# Nanobody variants against a bacterial Hpt domain-containing protein

Target, a bacterial Hpt domain-containing protein: MFDLNKVMEMVEGDKELLKELLNLFFSDYPEKLAKIHHALEKNDAKTVYETAHSLKGACGNLGLSRAYNLSLEIEKMCKEGKLERVEEAYKKLVKELDEFKQFVSDINL

Starting nanobody, numbered sequentially like the target rather than by an antibody scheme: DVQLQESGGGLVQAGGSLRLSCAASGSTGDIIAMGWWRQAPGKEREFVARIIRGRLTKLADSVKGRFTISIDSAENTLALQMNRLKPEDTAVYYCFALARRRYWGQGTQVTVSS

Structure prediction before any mutation:
């Protein structure tokens, strides 16, 4: 379940700032997901790690706890040399972020 | 935590220019937006300018065309270039940073004499 209350408190009720932050995130995350996917095809653990780290930070700023944890799992798998295990977490992350985008669209800020 | 230190305020004649700076220190990697608010004597604090992720800028209508906001990401230093200053620009200018919460500086006085 998505909860924008933490992010709304962070912006002190400034809906225009919240909309700008969300729009920036929605423009950025698909590119980062594509970068992870491409890096996985090339067995490029460094790029997977760095991109997941970036997504983790962005998700944390928006209070997206589940997406944050999935990004963290991908980071850990890269550090442990277990790149073959990333695919499952990656698919869940894609689904989670796409669902968040739909959620924000449905509430029509 | 993030710490903010403003500088560059002072007294200037109408039509003049000032450049405000705000140095950010601490956990600066988490900063997603920075900006400026101001408060004139007897008035509520009002928005002046902000920059999101160092790229997306917004300025208040009252300062558009006269003020420019920028950030030096290498030094985590926010700048506000204020040109063609008017007496109504007289205020305490506060730097803010947005990360997991909003952080405020202590403010710097700008006084524009006629």
């Amino acid at each position: 379940m998505f909860d924008l209350n933490k992010v709304m408190e962070m912006v002190e009720g400034d809906k225009e700032l919240l909309k700008e932050l969300l729009n920036l995130f929605f423009s950025d995350y698909p590119e980062k997901l594509a970068k992870i996917h491409h890096a996985l095809e090339k067995n490029d653990a460094k790029t997977v790690y760095e991109t997941a780290h970036s997504l983790k930070g962005a998700c944390g700023n928006l209070g997206l706890s589940r997406a944050y944890n999935l990004s963290l799992e991908i980071e850990k798998m890269c550090k442990e040399g277990k790149l073959e295990r990333v695919e499952e977490a990656y698919k869940k992350l894609v689904k989670e972020l796409d669902e968040f985008k739909q959620f924000v669209s449905d509430i029509n800020l | 935590d993030v710490q903010l230190q403003e500088s560059g305020g002072g007294l200037v004649q109408a039509g003049g220019s000032l450049r405000l700076s705000c140095a950010a220190s601490g956990s600066t990697g988490d900063i997603i937006a920075m900006g400026w608010w101001r408060q004139a004597p007897g008035k509520e604090r009002e928005f002046v300018a902000r920059i999101i992720r160092g790229r997306l800028t917004k300025l208040a209508d009252s300062v558009k065309g006269r003020f420019t906001i920028s950030i030096d990401s290498a030094e985590n230093t926010l700048a506000l270039q204020m040109n063609r200053l008017k007496p109504e620009d007289t205020a305490v200018y506060y730097c803010f940073a947005l990360a997991r919460r909003r952080y405020w500086g202590q403010g710097t006085q700008v006084t524009v004499s006629s």

Every structure and binding outcome here is a computed prediction, with no measurement behind it.

## Leu98Lys

Note on Leu98Lys: predicted binding goes down relative to the starting design. The swap puts a positive charge in place of a hydrophobic side chain in the binder's CDR3 loop. Neither design settles reliably on the target, so contacts cannot explain the drop. The starting design remains the incumbent, the best design so far.

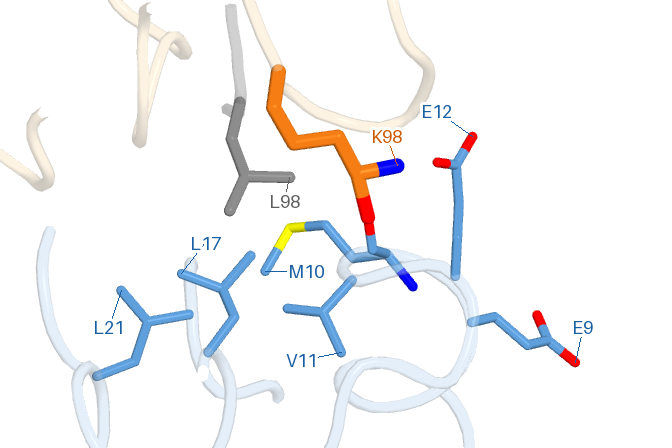
Leu98Lys near target Met10, Val11, Leu17 and Leu21, with the old side chain gray, the new one orange and target residues blue. Here and below, any dashes link polar atoms that lie close in one sampled model; the text goes by what most predictions agree on, which may be fewer bonds.

## Arg102Leu

Following Arg102Leu, the binder is predicted to bind more weakly. This CDR3 swap trades a charged hydrogen-bond donor for a nonpolar side chain. The binding position is still uncertain, leaving the cause open, and the swap is dropped.

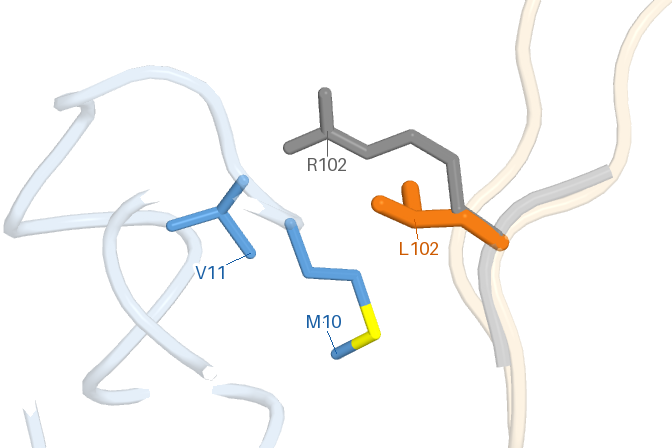
Arg102Leu near target Met10 and Val11, with the old binder laid onto the new pose.

## Arg100Met

If Arg100Met is made, binding is likely to be comparable. Methionine removes a CDR3 charge while keeping a long, flexible side chain. There is no dependable complex to interpret before or after, and the incumbent stays.

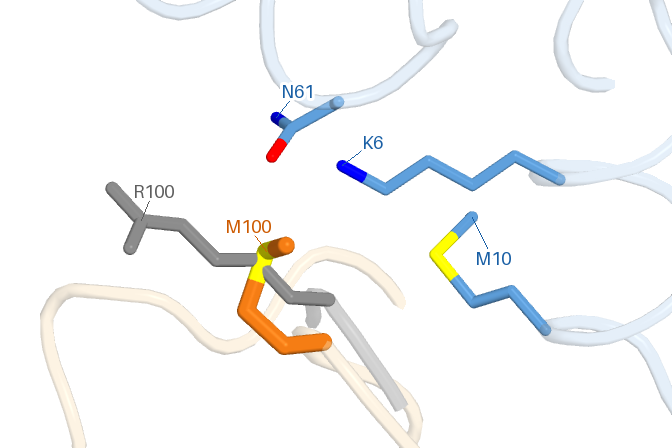
Arg100Met near target Lys6, Met10 and Asn61.

## Asp30Asn, Ile52Val and Arg100Gly

Note on Asp30Asn, Ile52Val and Arg100Gly together: predicted binding goes up. The binder now takes a defined position on the target. Its Asn30 in CDR1 and Gly100 in CDR3 both hydrogen-bond through their backbones to target Asn61. Val52 in CDR2 only grazes target Leu17, Glu20, Leu21 and Leu24.

Glycine's small size and flexibility may help CDR3 approach Asn61, which would fit the lack of gain from the bulkier methionine. The share of each swap is unknown, however. All three carry forward in the new incumbent.

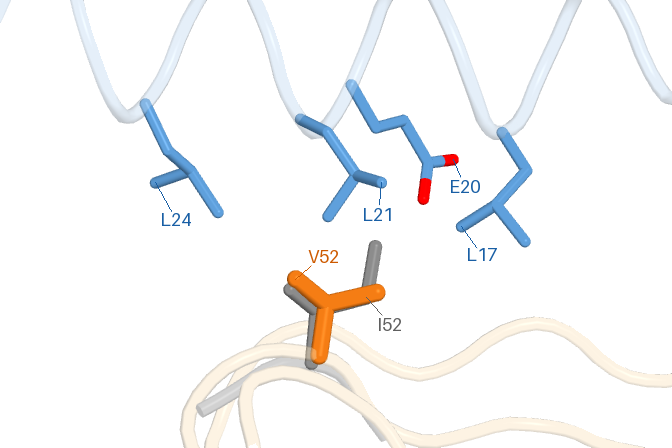
Ile52Val near target Leu17, Glu20, Leu21 and Leu24.

## Asn30Phe

Following Asn30Phe, the binder is expected to bind more strongly. This CDR1 position keeps its backbone hydrogen bond to target Asn61, and the new ring rests against target His53, Lys56 and Gly57. Glycine leaves a helix surface open to a flat side chain, so the added packing plausibly explains the gain. This variant becomes the incumbent.

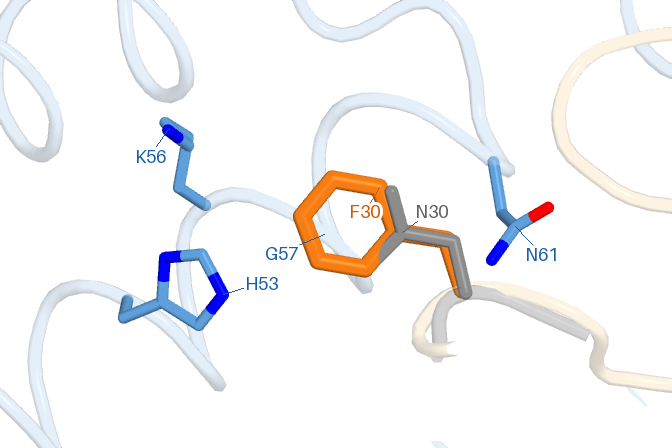
Asn30Phe near target His53, Lys56, Gly57 and Asn61.

## Ile32Pro

If Ile32Pro is made, binding is likely to be poorer. Proline touches target Leu21 and Asn61, as isoleucine does. The differences lie elsewhere: binder Leu98 gains contact with target Leu17, but binder Phe30 loses its packing on target His53 and Gly57. Proline restricts the backbone and may hold CDR1 in a shape that suits the nearby phenylalanine less well. The incumbent keeps Ile32.

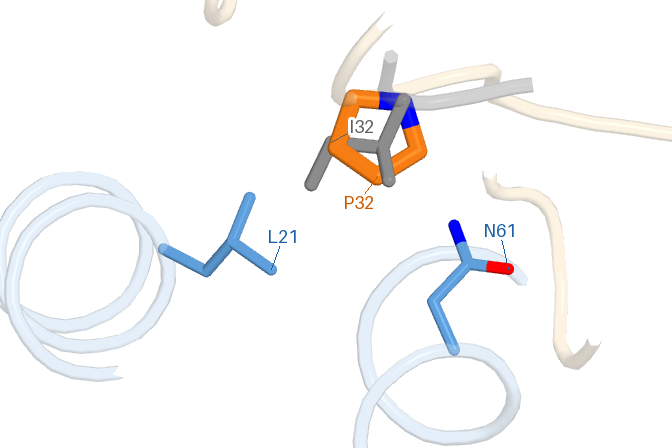
Ile32Pro near target Leu21 and Asn61.

## Gly29Asp, Leu56Gly and Leu98Ile

Note on Gly29Asp, Leu56Gly and Leu98Ile together: predicted binding goes down. Binder position 29 has no lasting contact before or after, and Ile98 lies against target Met10 just as leucine does. In CDR2, Gly56 gives up leucine's packing on target Leu24.

Binder Arg55 picks up contact with Leu24, but binder Arg53 loses both its own contact there and its salt bridge to target Asp28. A looser CDR2 could account for the decline, though no swap can be singled out. The variant is set aside.

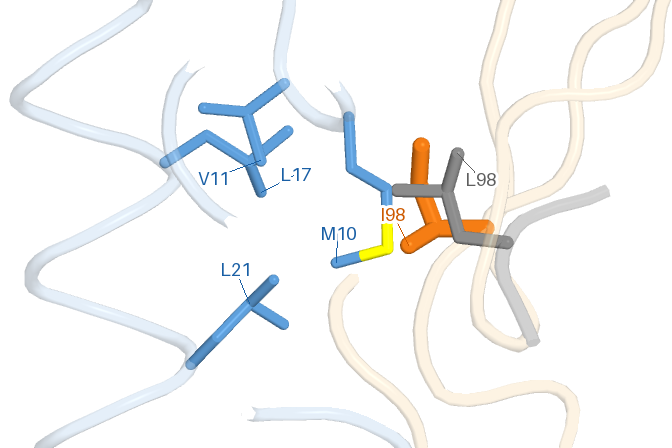
Leu98Ile near target Met10, Val11, Leu17 and Leu21.

## Ile32Met, Arg50His, Val52Ala and Arg101His

Following Ile32Met, Arg50His, Val52Ala and Arg101His, the binder is predicted to bind more weakly. Met32 reaches further than isoleucine, adding target Met10 and Leu62 to the contacts with Leu21 and Asn61. Binder Leu98 also gains target Leu17. Ala52 and His101, like the residues they replace, only brush the target.

The clearest loss is in CDR2, where Arg50 forms salt bridges with target Asp14 and Glu20. Histidine, shorter and mostly neutral, retains packing on Leu17 but offers only a hydrogen bond to Glu20. The lost charge pairing may outweigh the extra packing. The incumbent stands.

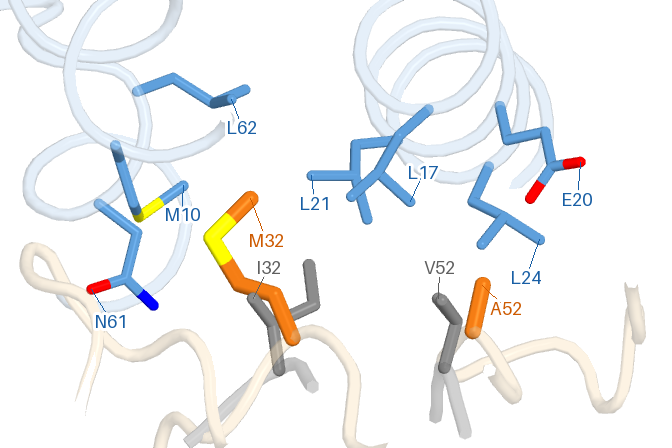
Ile32Met and Val52Ala near target Met10, Leu17, Glu20, Leu21, Leu24, Asn61 and Leu62.

## Phe30Tyr, Arg50Lys and Leu56Tyr

If Phe30Tyr, Arg50Lys and Leu56Tyr are made, binding is likely to be much poorer. The binder no longer docks convincingly. In the incumbent, Phe30 covers target His53, Lys56 and Gly57, Arg50 bridges target Asp14 and Glu20, and Leu56 meets target Leu24.

Lysine keeps the charge but lacks arginine's broad hydrogen-bonding head, while each tyrosine needs extra room. Any of these could contribute, and none is kept.

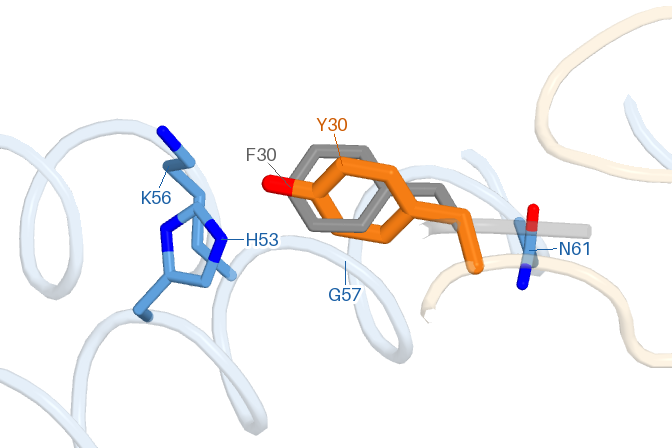
Phe30Tyr near target His53, Lys56, Gly57 and Asn61.

## Gly29Asp

Note on Gly29Asp alone: predicted binding goes up. Where glycine has no steady partner, aspartate hydrogen-bonds to target His53, a reasonable pairing of carboxylate and imidazole. That bond is absent when the same swap accompanies Leu56Gly and Leu98Ile, so its value appears to depend on the rest of the binder. The new incumbent carries Asp29.

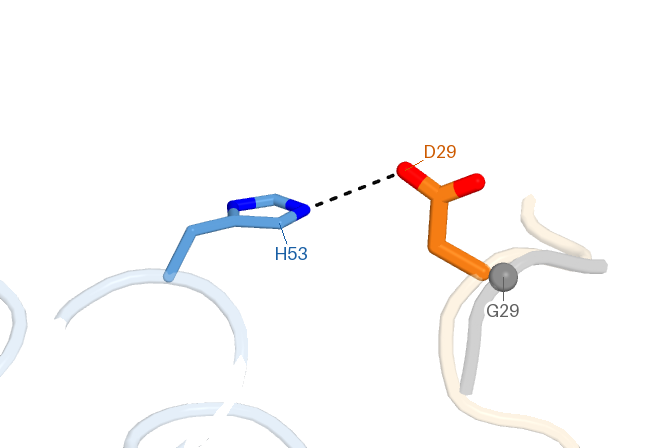
Gly29Asp near target His53.

## Arg50Lys, Leu98Ile and Gly100Arg

Following Arg50Lys, Leu98Ile and Gly100Arg, the binder is expected to bind far more weakly. No reliable complex remains. The swaps touch the incumbent's Arg50 salt bridges, its Leu98 packing on target Met10 and its Gly100 backbone bond to target Asn61.

Arg50Lys has now featured in two large losses, which makes it a suspect. Yet restoring the bulky starting arginine at position 100 could also obstruct CDR3. The incumbent is unchanged.

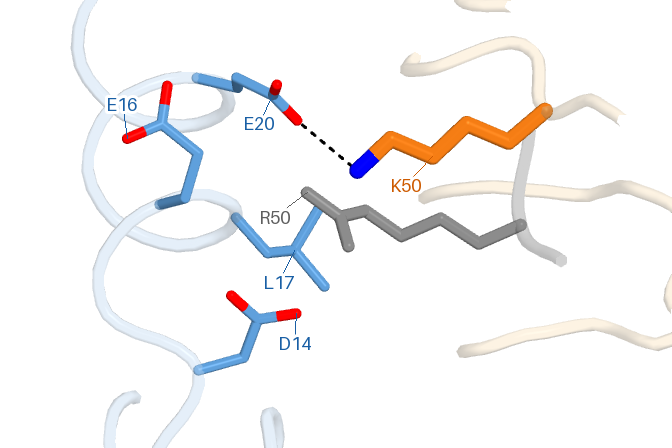
Arg50Lys near target Asp14, Glu16, Leu17 and Glu20.

## Phe30Asn, Ile32Pro, Arg53Gly and Arg55Asp

If Phe30Asn, Ile32Pro, Arg53Gly and Arg55Asp are made, binding is likely to be better. Asn30 gives up the ring's contacts with target His53 and Lys56 but keeps Gly57 and the backbone bond to Asn61. It adds hydrogen bonds to target Asn61 and to the backbone of target Ser54. Pro32 preserves the packing on target Leu21 and Asn61. Proline is unfavorable beside Phe30, so it may suit the smaller, polar neighbor better.

In CDR2, Gly53 loses arginine's salt bridge to target Asp28 and most of its contact with Leu24, but also removes a positive charge close to target Lys32. Position 55 has no steady contact either way. Binder Leu56 moves from target Leu24 to Glu20, Val52 gains packing on Glu20, and Leu98 gains target Leu17. The benefit belongs to the set as a whole, which becomes the incumbent.

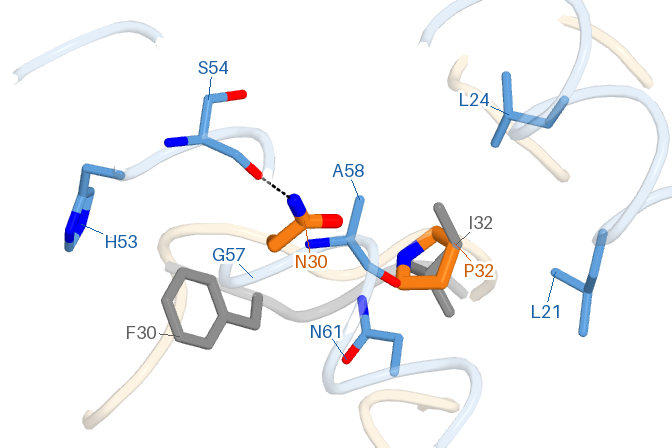
Phe30Asn and Ile32Pro near target Leu21, Leu24, His53, Ser54, Gly57, Ala58 and Asn61.

## Gly53Leu

Note on Gly53Leu: predicted binding goes down sharply. Glycine only skims target Leu24, whereas leucine packs among target Met10, Leu21, Ala58, Asn61 and Leu62 and makes a backbone hydrogen bond to Asn61.

Those contacts come with a shift of the binder, and its Arg102 loses a hydrogen bond to the backbone of target Met10. Leucine appears to fit its new site at the expense of the wider interface. Gly53 stays.

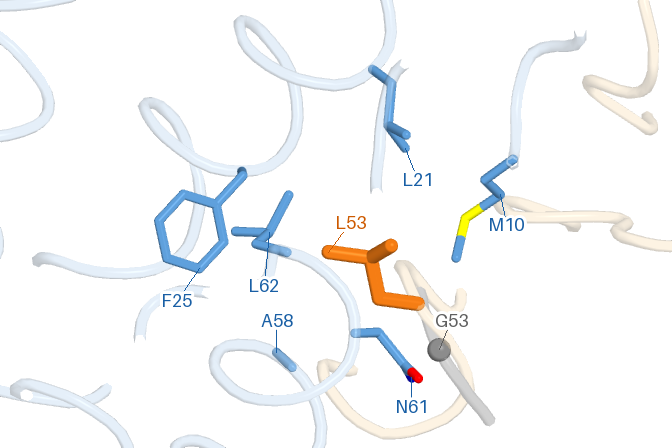
Gly53Leu near target Met10, Leu21, Phe25, Ala58, Asn61 and Leu62, with the old binder laid onto the new pose.

## Asn30Ser, Leu56Arg and Arg101Leu

Following Asn30Ser, Leu56Arg and Arg101Leu, the binder is predicted to bind more weakly. The shorter Ser30 still hydrogen-bonds to target Asn61, but loses the backbone bond to it and the contacts with target Ser54 and Gly57. Arg56 lies against target Leu24 instead of Glu20, and position 101 remains marginal to target Met10.

A new salt bridge from binder Arg45 to target Glu12 does not rescue the variant. The thinner CDR1 network is a plausible cause, though it is not tested alone. The incumbent stays.

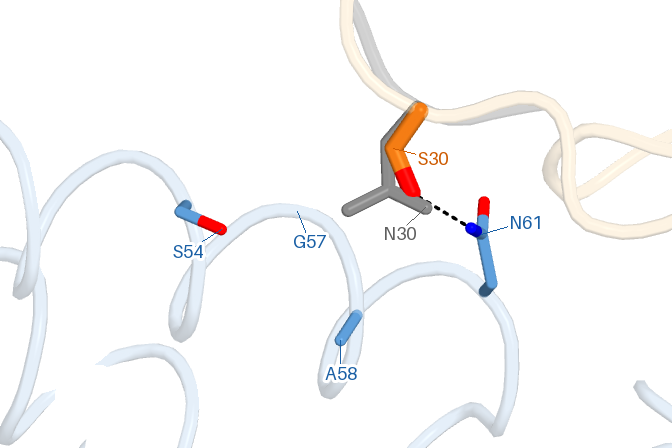
Asn30Ser near target Ser54, Gly57, Ala58 and Asn61.

## Leu56Val

If Leu56Val is made, binding is likely to be comparable. The shorter side chain loses leucine's packing on target Glu20 and finds no stable replacement. That CDR2 contact therefore seems to contribute little in this design. With no clear gain, the incumbent keeps Leu56.

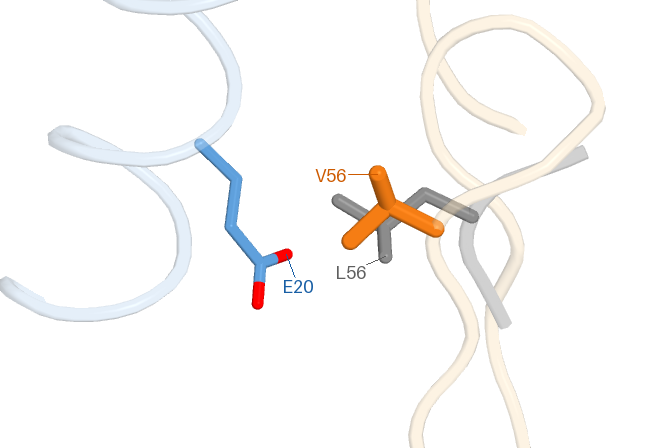
Leu56Val near target Glu20.

## Val52Ile

Note on Val52Ile: predicted binding goes down. Valine packs against target Glu20 and Leu24, while isoleucine keeps Glu20 and exchanges Leu24 for Leu17. One extra methylene group may be enough to alter how CDR2 sits along this helix. The incumbent retains valine.

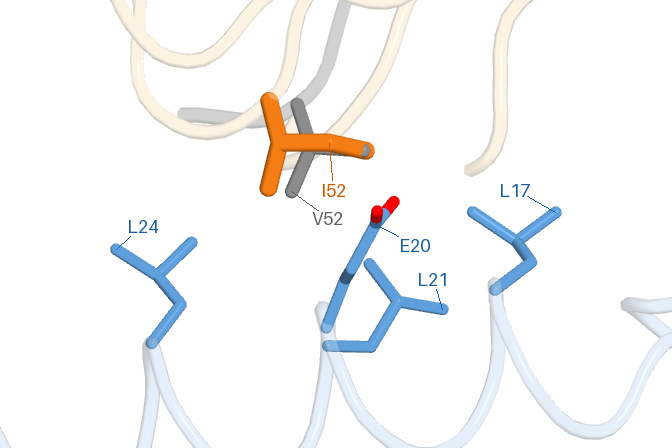
Val52Ile near target Leu17, Glu20, Leu21 and Leu24.

## Arg50Gly, Gly53Ala, Lys58Arg and Arg102Lys

Following Arg50Gly, Gly53Ala, Lys58Arg and Arg102Lys, the binder is expected to bind far more weakly. Its placement becomes uncertain again. Gly50 has no side chain to pair with target Asp14 and Glu20, and Ala53 adds a methyl group where the incumbent passes near target Leu24.

The other swaps keep their charge but change its geometry. In the incumbent, Lys58 forms a salt bridge with target Glu16, while Arg102 pairs with target Glu12 and hydrogen-bonds to the Met10 backbone. Losing Arg50 is a plausible cause but cannot be separated from the rest. None of the swaps is adopted.

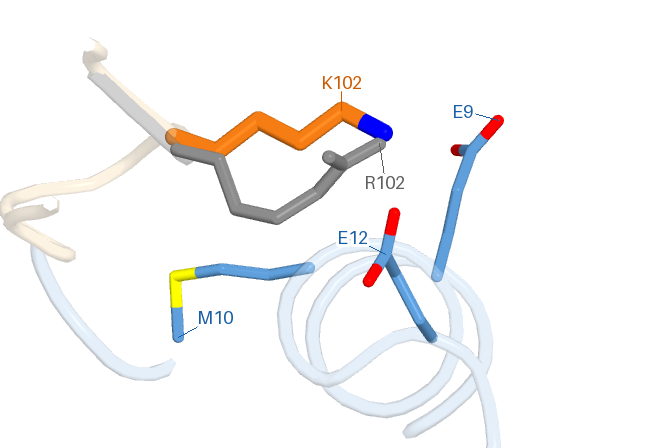
Arg102Lys near target Glu9, Met10 and Glu12, with the variant laid onto the earlier design's pose.

## The resulting design and what the target favors

The best design overall is the incumbent formed by Phe30Asn, Ile32Pro, Arg53Gly and Arg55Asp: DVQLQESGGGLVQAGGSLRLSCAASGSTDNIPAMGWWRQAPGKEREFVARIVGGDLTKLADSVKGRFTISIDSAENTLALQMNRLKPEDTAVYYCFALAGRRYWGQGTQVTVSS

It differs from the start by Gly29Asp, Asp30Asn, Ile32Pro, Ile52Val, Arg53Gly, Arg55Asp and Arg100Gly. It is predicted to bind far better than the start, with a confidently modelled interface.

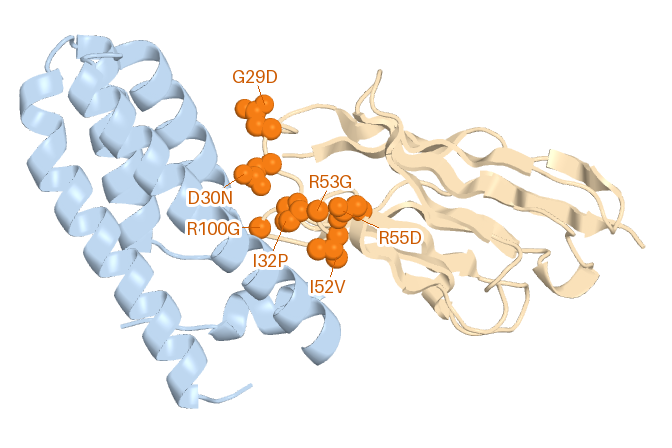
The final complex, with the target pale blue, the binder pale orange and side chains that differ from the start as orange spheres.

The predictions favor positive side chains facing the target's acidic residues: binder Arg50 at Asp14 and Glu20, Lys58 at Glu16, and Arg102 at Glu12. Every variant that replaces Arg50 fares worse, although each also carries other swaps.

Around target Asn61, they favor hydrogen bonding from binder Asn30 and the backbone of Gly100, with Asp29 reaching target His53. Position 30 is best chosen together with position 32: phenylalanine is favored beside isoleucine, while asparagine accompanies proline in the best design.

The target's hydrophobic patch is matched by modest nonpolar side chains, with binder Pro32 on Leu21, Val52 on Leu24, and Leu98 on Met10 and Leu17. Position 56 accepts valine about as well as leucine. In this design, the predictions argue against enlarging Val52 to isoleucine or Gly53 to leucine, and against pursuing extra packing that displaces the binder or comes with the loss of Arg50's salt bridges.